Designing a minibinder for a MoaF C-terminal domain-containing protein

The target is a MoaF C-terminal domain-containing protein from Actinomycetes.

Target sequence: MQLDVRFFPVTGTHRLSTDLVGLRANFHYGSGNVLEQHYADRTTMIWTGVSGDFAGVRQKESTLRVFETGPAQYFVTWYESGTVATAAHGEIFDGGYPIAVLADFGRLIATAAYTNPREDGGQYFLVDQATIEILDKPHGWPSFPGPRS

Starting binder sequence: GSGKYVFLLPNPEDAESKERQIRKFREAFERLKRDPDSPLSPKDIAFFEKVLRYLEEQYERLKAQ

Structure prediction before any mutation:
Amino acid sequence: MQLDVRFFPVTGTHRLSTDLVGLRANFHYGSGNVLEQHYADRTTMIWTGVSGDFAGVRQKESTLRVFETGPAQYFVTWYESGTVATAAHGEIFDGGYPIAVLADFGRLIATAAYTNPREDGGQYFLVDQATIEILDKPHGWPSFPGPRS
Amino acid sequence: GSGKYVFLLPNPEDAESKERQIRKFREAFERLKRDPDSPLSPKDIAFFEKVLRYLEEQYERLKAQ
């Protein structure tokens, strides 16, 4: 049996959402790092290191995308600003890296994935998980909190 | 060994945060330089110094704003 997989009709999408605008929350990562995130508008997230390795650091990320993927569940992406420095090639550049997060406000957990450069020119793929402590509720609260029954 | 260090360094928007970042980096660098059980190679030392200069340049630009 051979399947033709060129194209299938798309009957729905995960839509871009403003549901999280106004959210301020602490993300308590398994590493012990606590990061506050403020969803300032549809494309802007500001994070602040509350404790841990990034304590006192504050950055604005202007490439934020939020997709509604289910009841109280969002796929969140941004390009995190940063300087990458690799000893193997003696390289330093302002580049940063992509971040992708599955945020589940029904269970108040988030799973984040991101990459780091490797000495051999490849990428590490890194995953971390956080519990969510809500500080200020988002404006779009009708789809938050809690899963639909 | 040599050539194995990789740093992902935030780019904070304010000089005070950048200064703290530089201070932490310098302290780690000085500790590693003096560690007889994990010696840095000359190449690693040169790279750490290059990173430190880069961070200090970012700091000076932030101060000038």

Every structure and outcome described here is a computational prediction, and no binding has been measured.

The first variant, G3N + R20L + K50E, underperforms the starting binder in silico. It alters a loop glycine and a charged residue in each of the binder's two helices. Neither sequence has a reliably modelled position on the target, so contacts cannot explain the difference. The starting binder remains the reference, the best design so far and the one on which the next variant is built.

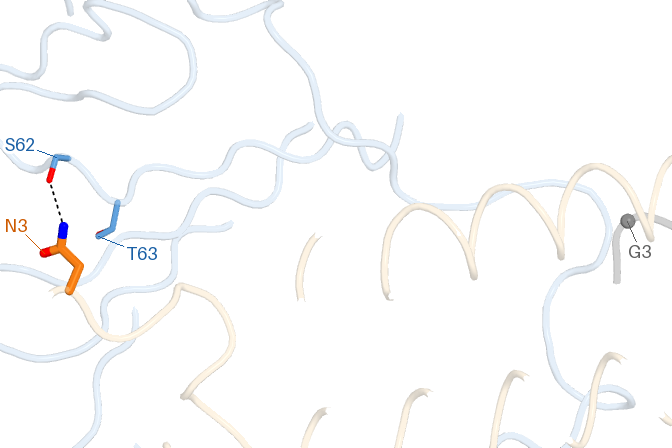
G3N near target S62 and T63, with the old binder laid onto the new pose; in the close-ups, old side chains are gray, new ones orange and target residues blue. These views use one predicted model apiece and draw its polar contacts as dashes; the text counts only contacts that most of the models share.

With P10A, predicted binding is essentially unchanged. Alanine frees the backbone from the proline ring in the loop after the binder's strand, but the placement of the binder stays uncertain. The change is not kept.

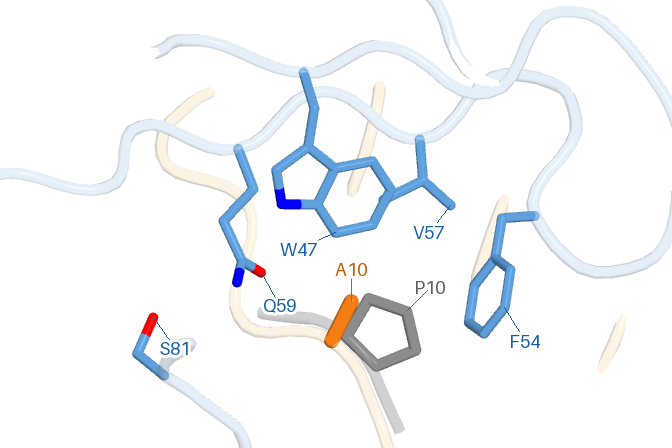
P10A with target W47, F54, V57, Q59 and S81.

L9F is predicted to bind better, and a defined complex appears. F9, in the binder's strand, forms a backbone-to-backbone hydrogen bond with target T83 and also rests against that residue. Such bonds are how strands pair in a sheet. Leucine has the same backbone groups, so the aromatic ring presumably helps indirectly, by settling the strand in this sequence context. L9F becomes the reference.

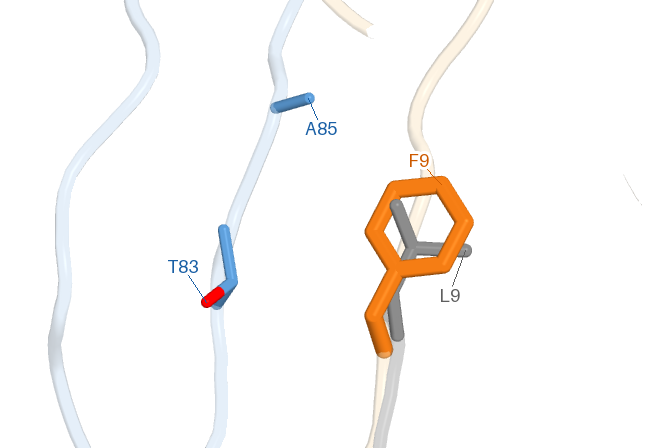
L9F with target T83 and A85.

For F9L + P12A + Q21E, predicted affinity is much lower, and the defined complex disappears. The variant undoes the previous gain, replaces a loop proline that grazed target R58 and Q59, and adds a charge at a first-helix position with no lasting target contact. The return to leucine may be enough to explain the loss, though the other changes could contribute.

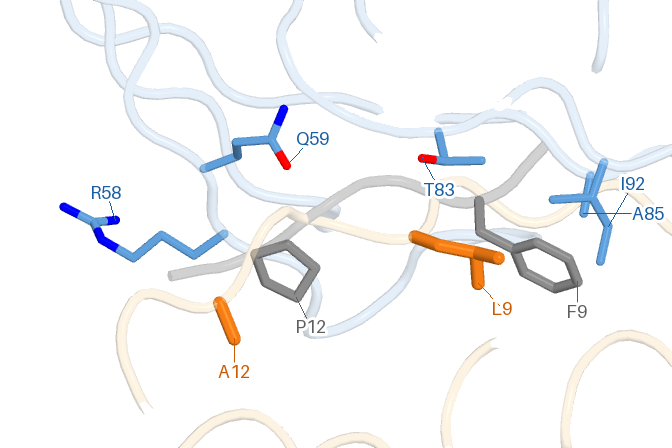
F9L and P12A with target R58, Q59, T83, A85 and I92.

L8K + E13I + R34A outperforms the reference in silico. In the binder's strand, L8 lay against target V84, Y97, N116 and P117. K8 still leans on Y97 and P117, and it hydrogen-bonds to N116 and the backbone of T115. Lysine plausibly suits this partly polar site because it carries a hydrogen-bond donor on a long hydrocarbon stem.

In the following loop, E13 touched target K60, whereas I13 lies against R58 and Q59 and pairs its backbone with that of R58. Binder S17 also gains a hydrogen bond to the backbone of target G56. Position 34, in the first helix, has no persistent target contact before or after. The contacts point to positions 8 and 13 without isolating either, and all three changes are carried forward.

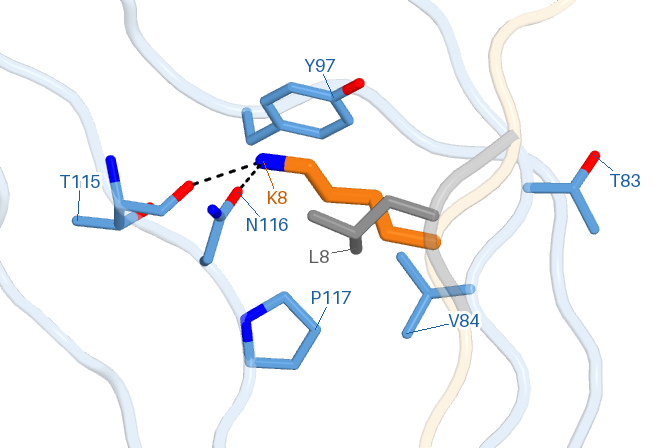
L8K with target T83, V84, Y97, T115, N116 and P117.

G3W + P12T + D14W is predicted to bind far worse and has no dependable placement. All three original residues sit in binder loops at the fringe of the interface, G3 near target A87, A88 and E119, P12 near V57 to Q59, and D14 near R58. Such faint contacts do not explain the loss. The tryptophans may be too bulky, or the loops may depend on glycine and proline for their shape.

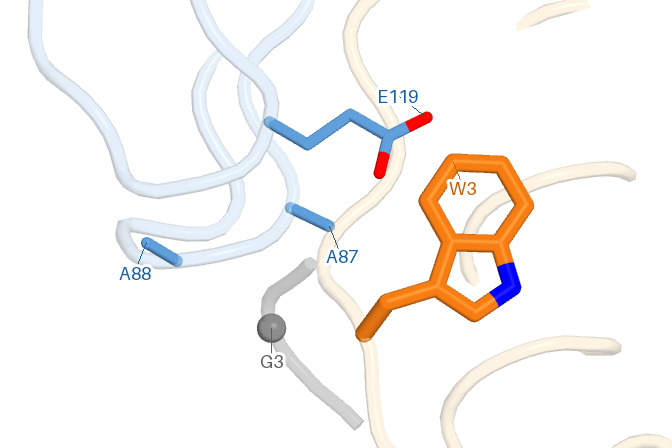
G3W near target A87, A88 and E119, with the variant laid onto the earlier design's pose.

Predicted binding is reduced with G3P + K8Q + F9L, although the complex stays defined. Q8 still rests on target Y97 and P117 but lacks the lysine's hydrogen bonds to T115 and N116, perhaps because glutamine is shorter and uncharged. L9 keeps the backbone bond to target T83 without packing against it, and P3 only brushes E119. In the binder's second helix, Y54 gains a hydrogen bond to the backbone of target D94, while F47 loses contact with G90. The weaker attachment of the strand is a plausible cause, and the reference stands.

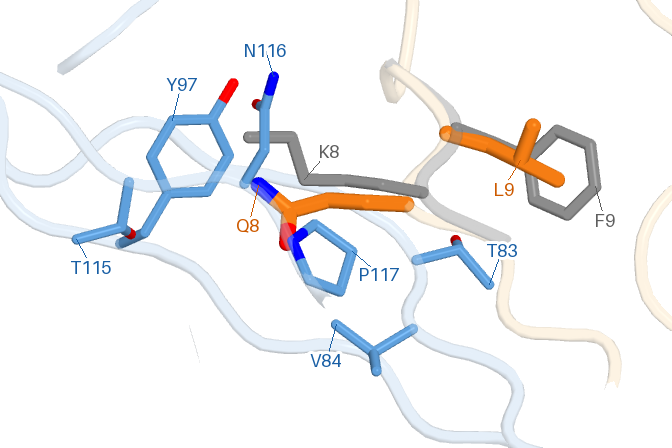
K8Q and F9L with target T83, V84, Y97, T115, N116 and P117.

K4F + F9M + P10R underperforms by a wide margin in silico, leaving the binder's position unresolved. K4 was only lightly in touch with target A87 and E119, but F9 sat on T83 and P10 lay against target F54 and V57. A long, charged arginine seems a poor match for that nonpolar patch, though the flexible methionine or the new phenylalanine could share the blame.

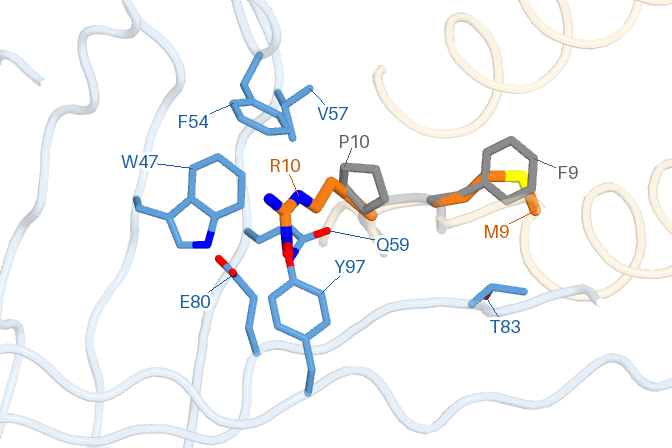
P10R and F9M with target W47, F54, V57, Q59, E80, T83 and Y97.

Predicted affinity is far lower for F47M + K50R + Y54A, and no clear complex forms. These residues line one face of the binder's second helix. F47 covered target A85, T86, A87, G90 and I92, while K50 lay along I92 and hydrogen-bonded to the backbone of G90. Y54 rested on T83, I92 and D94, with a hydrogen bond to D94. Removing both aromatic rings probably strips away much of the surface that this helix buries.

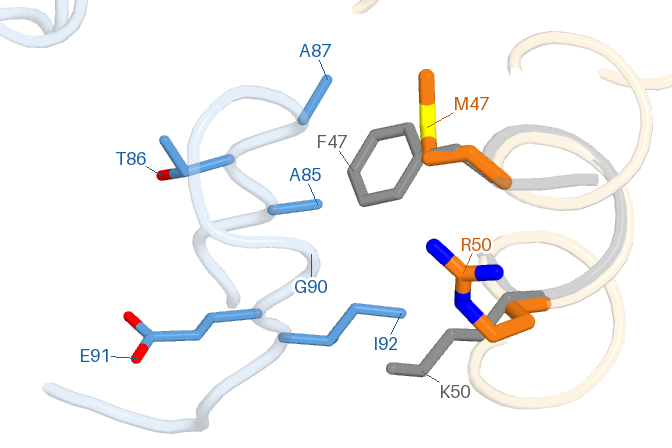
F47M and K50R near target A85, T86, A87, G90, E91 and I92, with the variant laid onto the earlier design's pose.

With P12E + I13V + F47H, predicted binding is sharply reduced and the binder again has no settled position. Histidine puts a smaller, more polar ring where F47 covered a largely nonpolar surface. Valine shortens the side chain that lay on target R58 and Q59, and glutamate removes the proline's restraint on the same loop. The helix, the loop or both may be responsible.

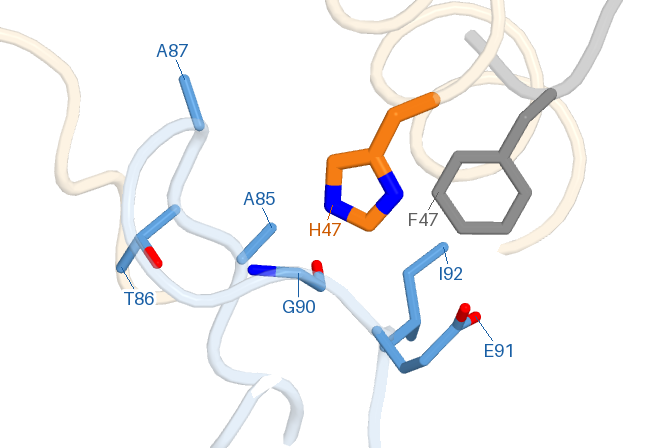
F47H with target A85, T86, A87, G90, E91 and I92.

The variant F7Y + K8R + Y54P is predicted to bind much worse, with no trustworthy docking. Binder F7 paired its backbone with target A85 and lay against it. Tyrosine adds a hydroxyl there, and arginine gives position 8 a broader charged tip to fit beside target T115 and N116. Proline is a likely culprit, since it tends to break helices and removes the Y54 ring from target T83 and I92, but its effect is not isolated.

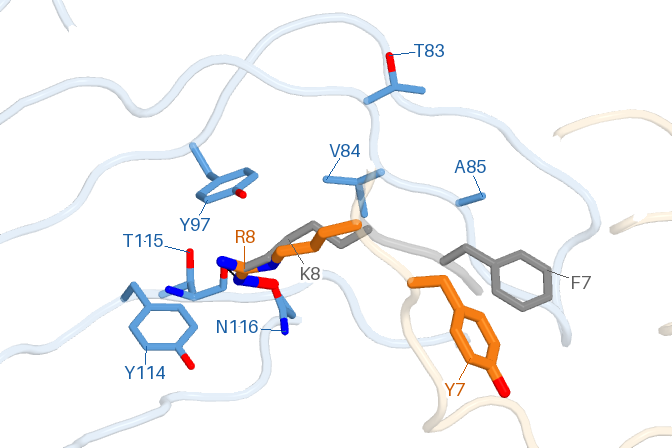
K8R and F7Y with target T83, V84, A85, Y97, Y114, T115 and N116.

K4M + K50F + V51L greatly underperforms in silico and also loses the defined complex. Phenylalanine cannot supply the side-chain hydrogen bond that K50 made to the backbone of target G90. Both K50 and V51 touched target I92, so bulkier replacements may crowd it, while K4 was peripheral. Added hydrophobicity alone does not appear to help.

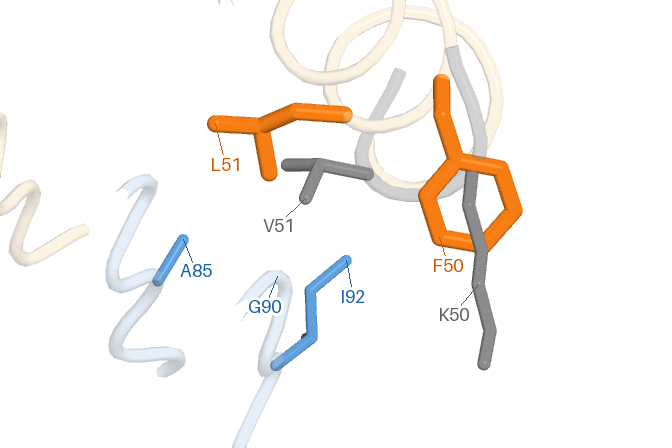
V51L and K50F with target A85, G90 and I92.

Predicted binding is improved by F9L + R20A + K24N. This time L9 keeps both the backbone bond and the packing with target T83, so phenylalanine is dispensable in this background. In the binder's first helix, R20 had hydrogen-bonded to the backbone of target G56, whereas A20 sits directly against that glycine. K24 had only skimmed target D53, and N24 hydrogen-bonds to the backbone of A55.

Binder S17 shifts its hydrogen bond from the backbone of target G56 to that of R58, which it now also lies against. Binder V6 gains contact with target T86, and binder Y54 lets go of D94. The shorter side chains may allow the first helix to seat more closely, though neither is tested alone. This variant becomes the reference.

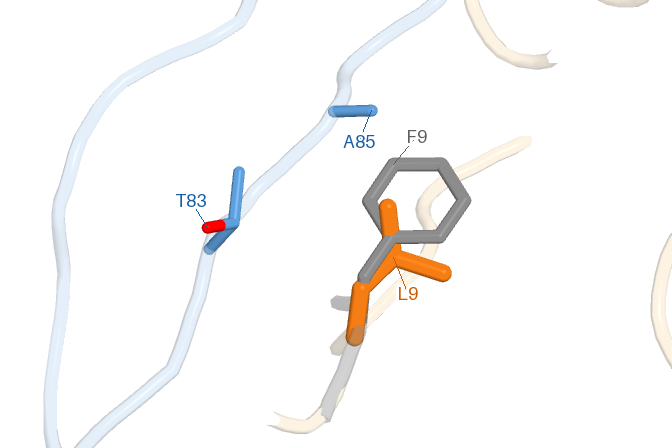
F9L with target T83 and A85.

P10A, made on this new reference, leaves predicted affinity about the same. Proline touched target W47, F54 and V57, and alanine retains W47 and F54. A methyl group seems to be enough for this aromatic patch, but it brings no clear gain and is not adopted.

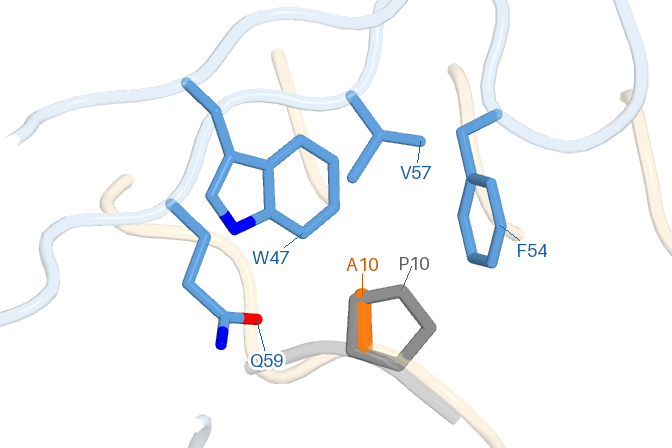
P10A with target W47, F54, V57 and Q59.

F7W + K50M + V51E has much lower predicted affinity and no reliable binding arrangement. Tryptophan may be too large where F7 lay on target A85. Methionine keeps a long stem at position 50 but cannot donate the hydrogen bond to target G90. Glutamate places a charge where V51 just reached the nonpolar target A85 and I92. Any of these could account for the loss.

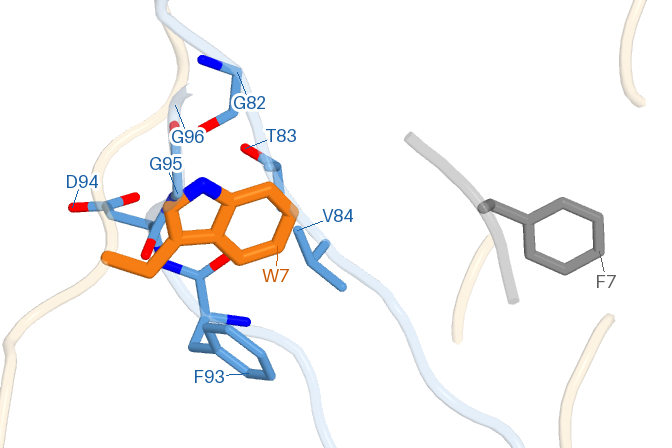
F7W near target G82, T83, V84, F93, D94, G95 and G96, with the variant laid onto the earlier design's pose.

P10A + K18Q + A28L is predicted to bind better than the reference. A10 again touches target W47 and F54 and gives up V57. Positions 18 and 28, in the first helix, make no sustained target contact before or after. Binder K8 exchanges its hydrogen bond to the backbone of target T115 for one to Y97, and binder V6 loses T86. Since P10A alone was neutral, the gain presumably involves the helix changes, perhaps through the binder's own fold, but the contacts do not explain it. All three are kept.

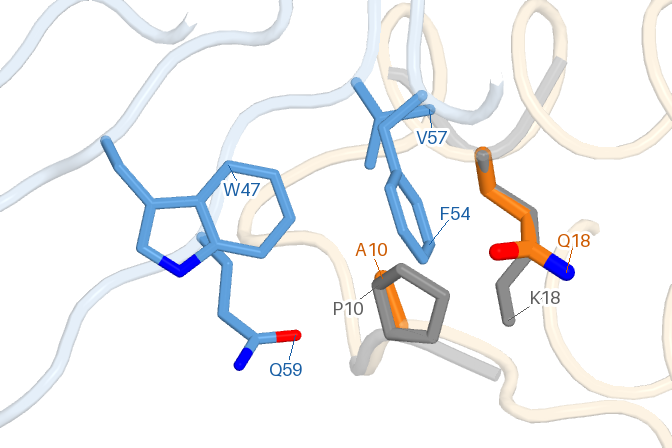
P10A and K18Q with target W47, F54, V57 and Q59.

This last variant is the best overall, with a confidently modelled interface and far better predicted binding than the start. It carries L8K + P10A + E13I + K18Q + R20A + K24N + A28L + R34A, with position 9 back at leucine.

Final binder sequence: GSGKYVFKLANPIDAESQEAQIRNFRELFERLKADPDSPLSPKDIAFFEKVLRYLEEQYERLKAQ

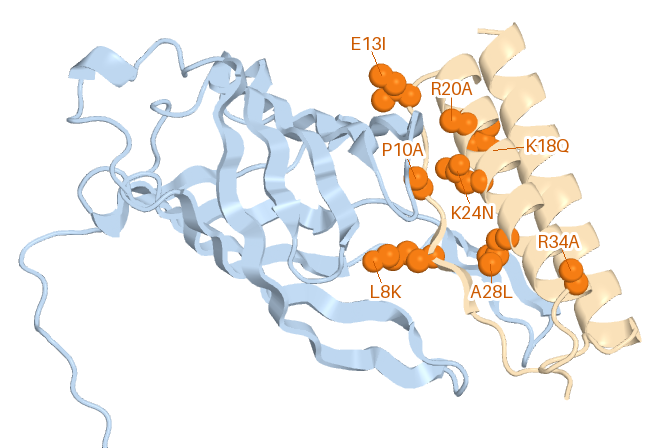
The whole final complex, with the target pale blue, the binder pale orange and side chains that differ from the start as orange spheres.

The predictions favor a binder that pairs a strand with the target, joining the backbones of binder Y5, F7 and L9 to target A87, A85 and T83. Along that strand they favor valine at 6 against target P117 to E119, phenylalanine at 7, and lysine at 8 to lie on Y97 and P117 and hydrogen-bond to N116. Position 9 takes phenylalanine or, in a suitable background, leucine. Position 10 suits a small nonpolar residue, proline or alanine, against target W47 and F54.

Beyond the strand, binder N11 hydrogen-bonds to target Q59, G82 and T83, and I13 and S17 hold R58. A small residue at 20 and an asparagine at 24 fit the target backbone at G56 and A55. On the second helix, the predictions favor aromatic F47 and Y54 over the surface formed by target T83, A85 to A87 and I92, with K50 bonding to the backbone of G90.

The changes to avoid are known only from combinations, so each is a suspect and not a proven cause. They include larger rings at 7, glutamine or arginine at 8, arginine at 10, bulky residues in the loops, loss of P12, and replacement of F47, K50, V51 or Y54.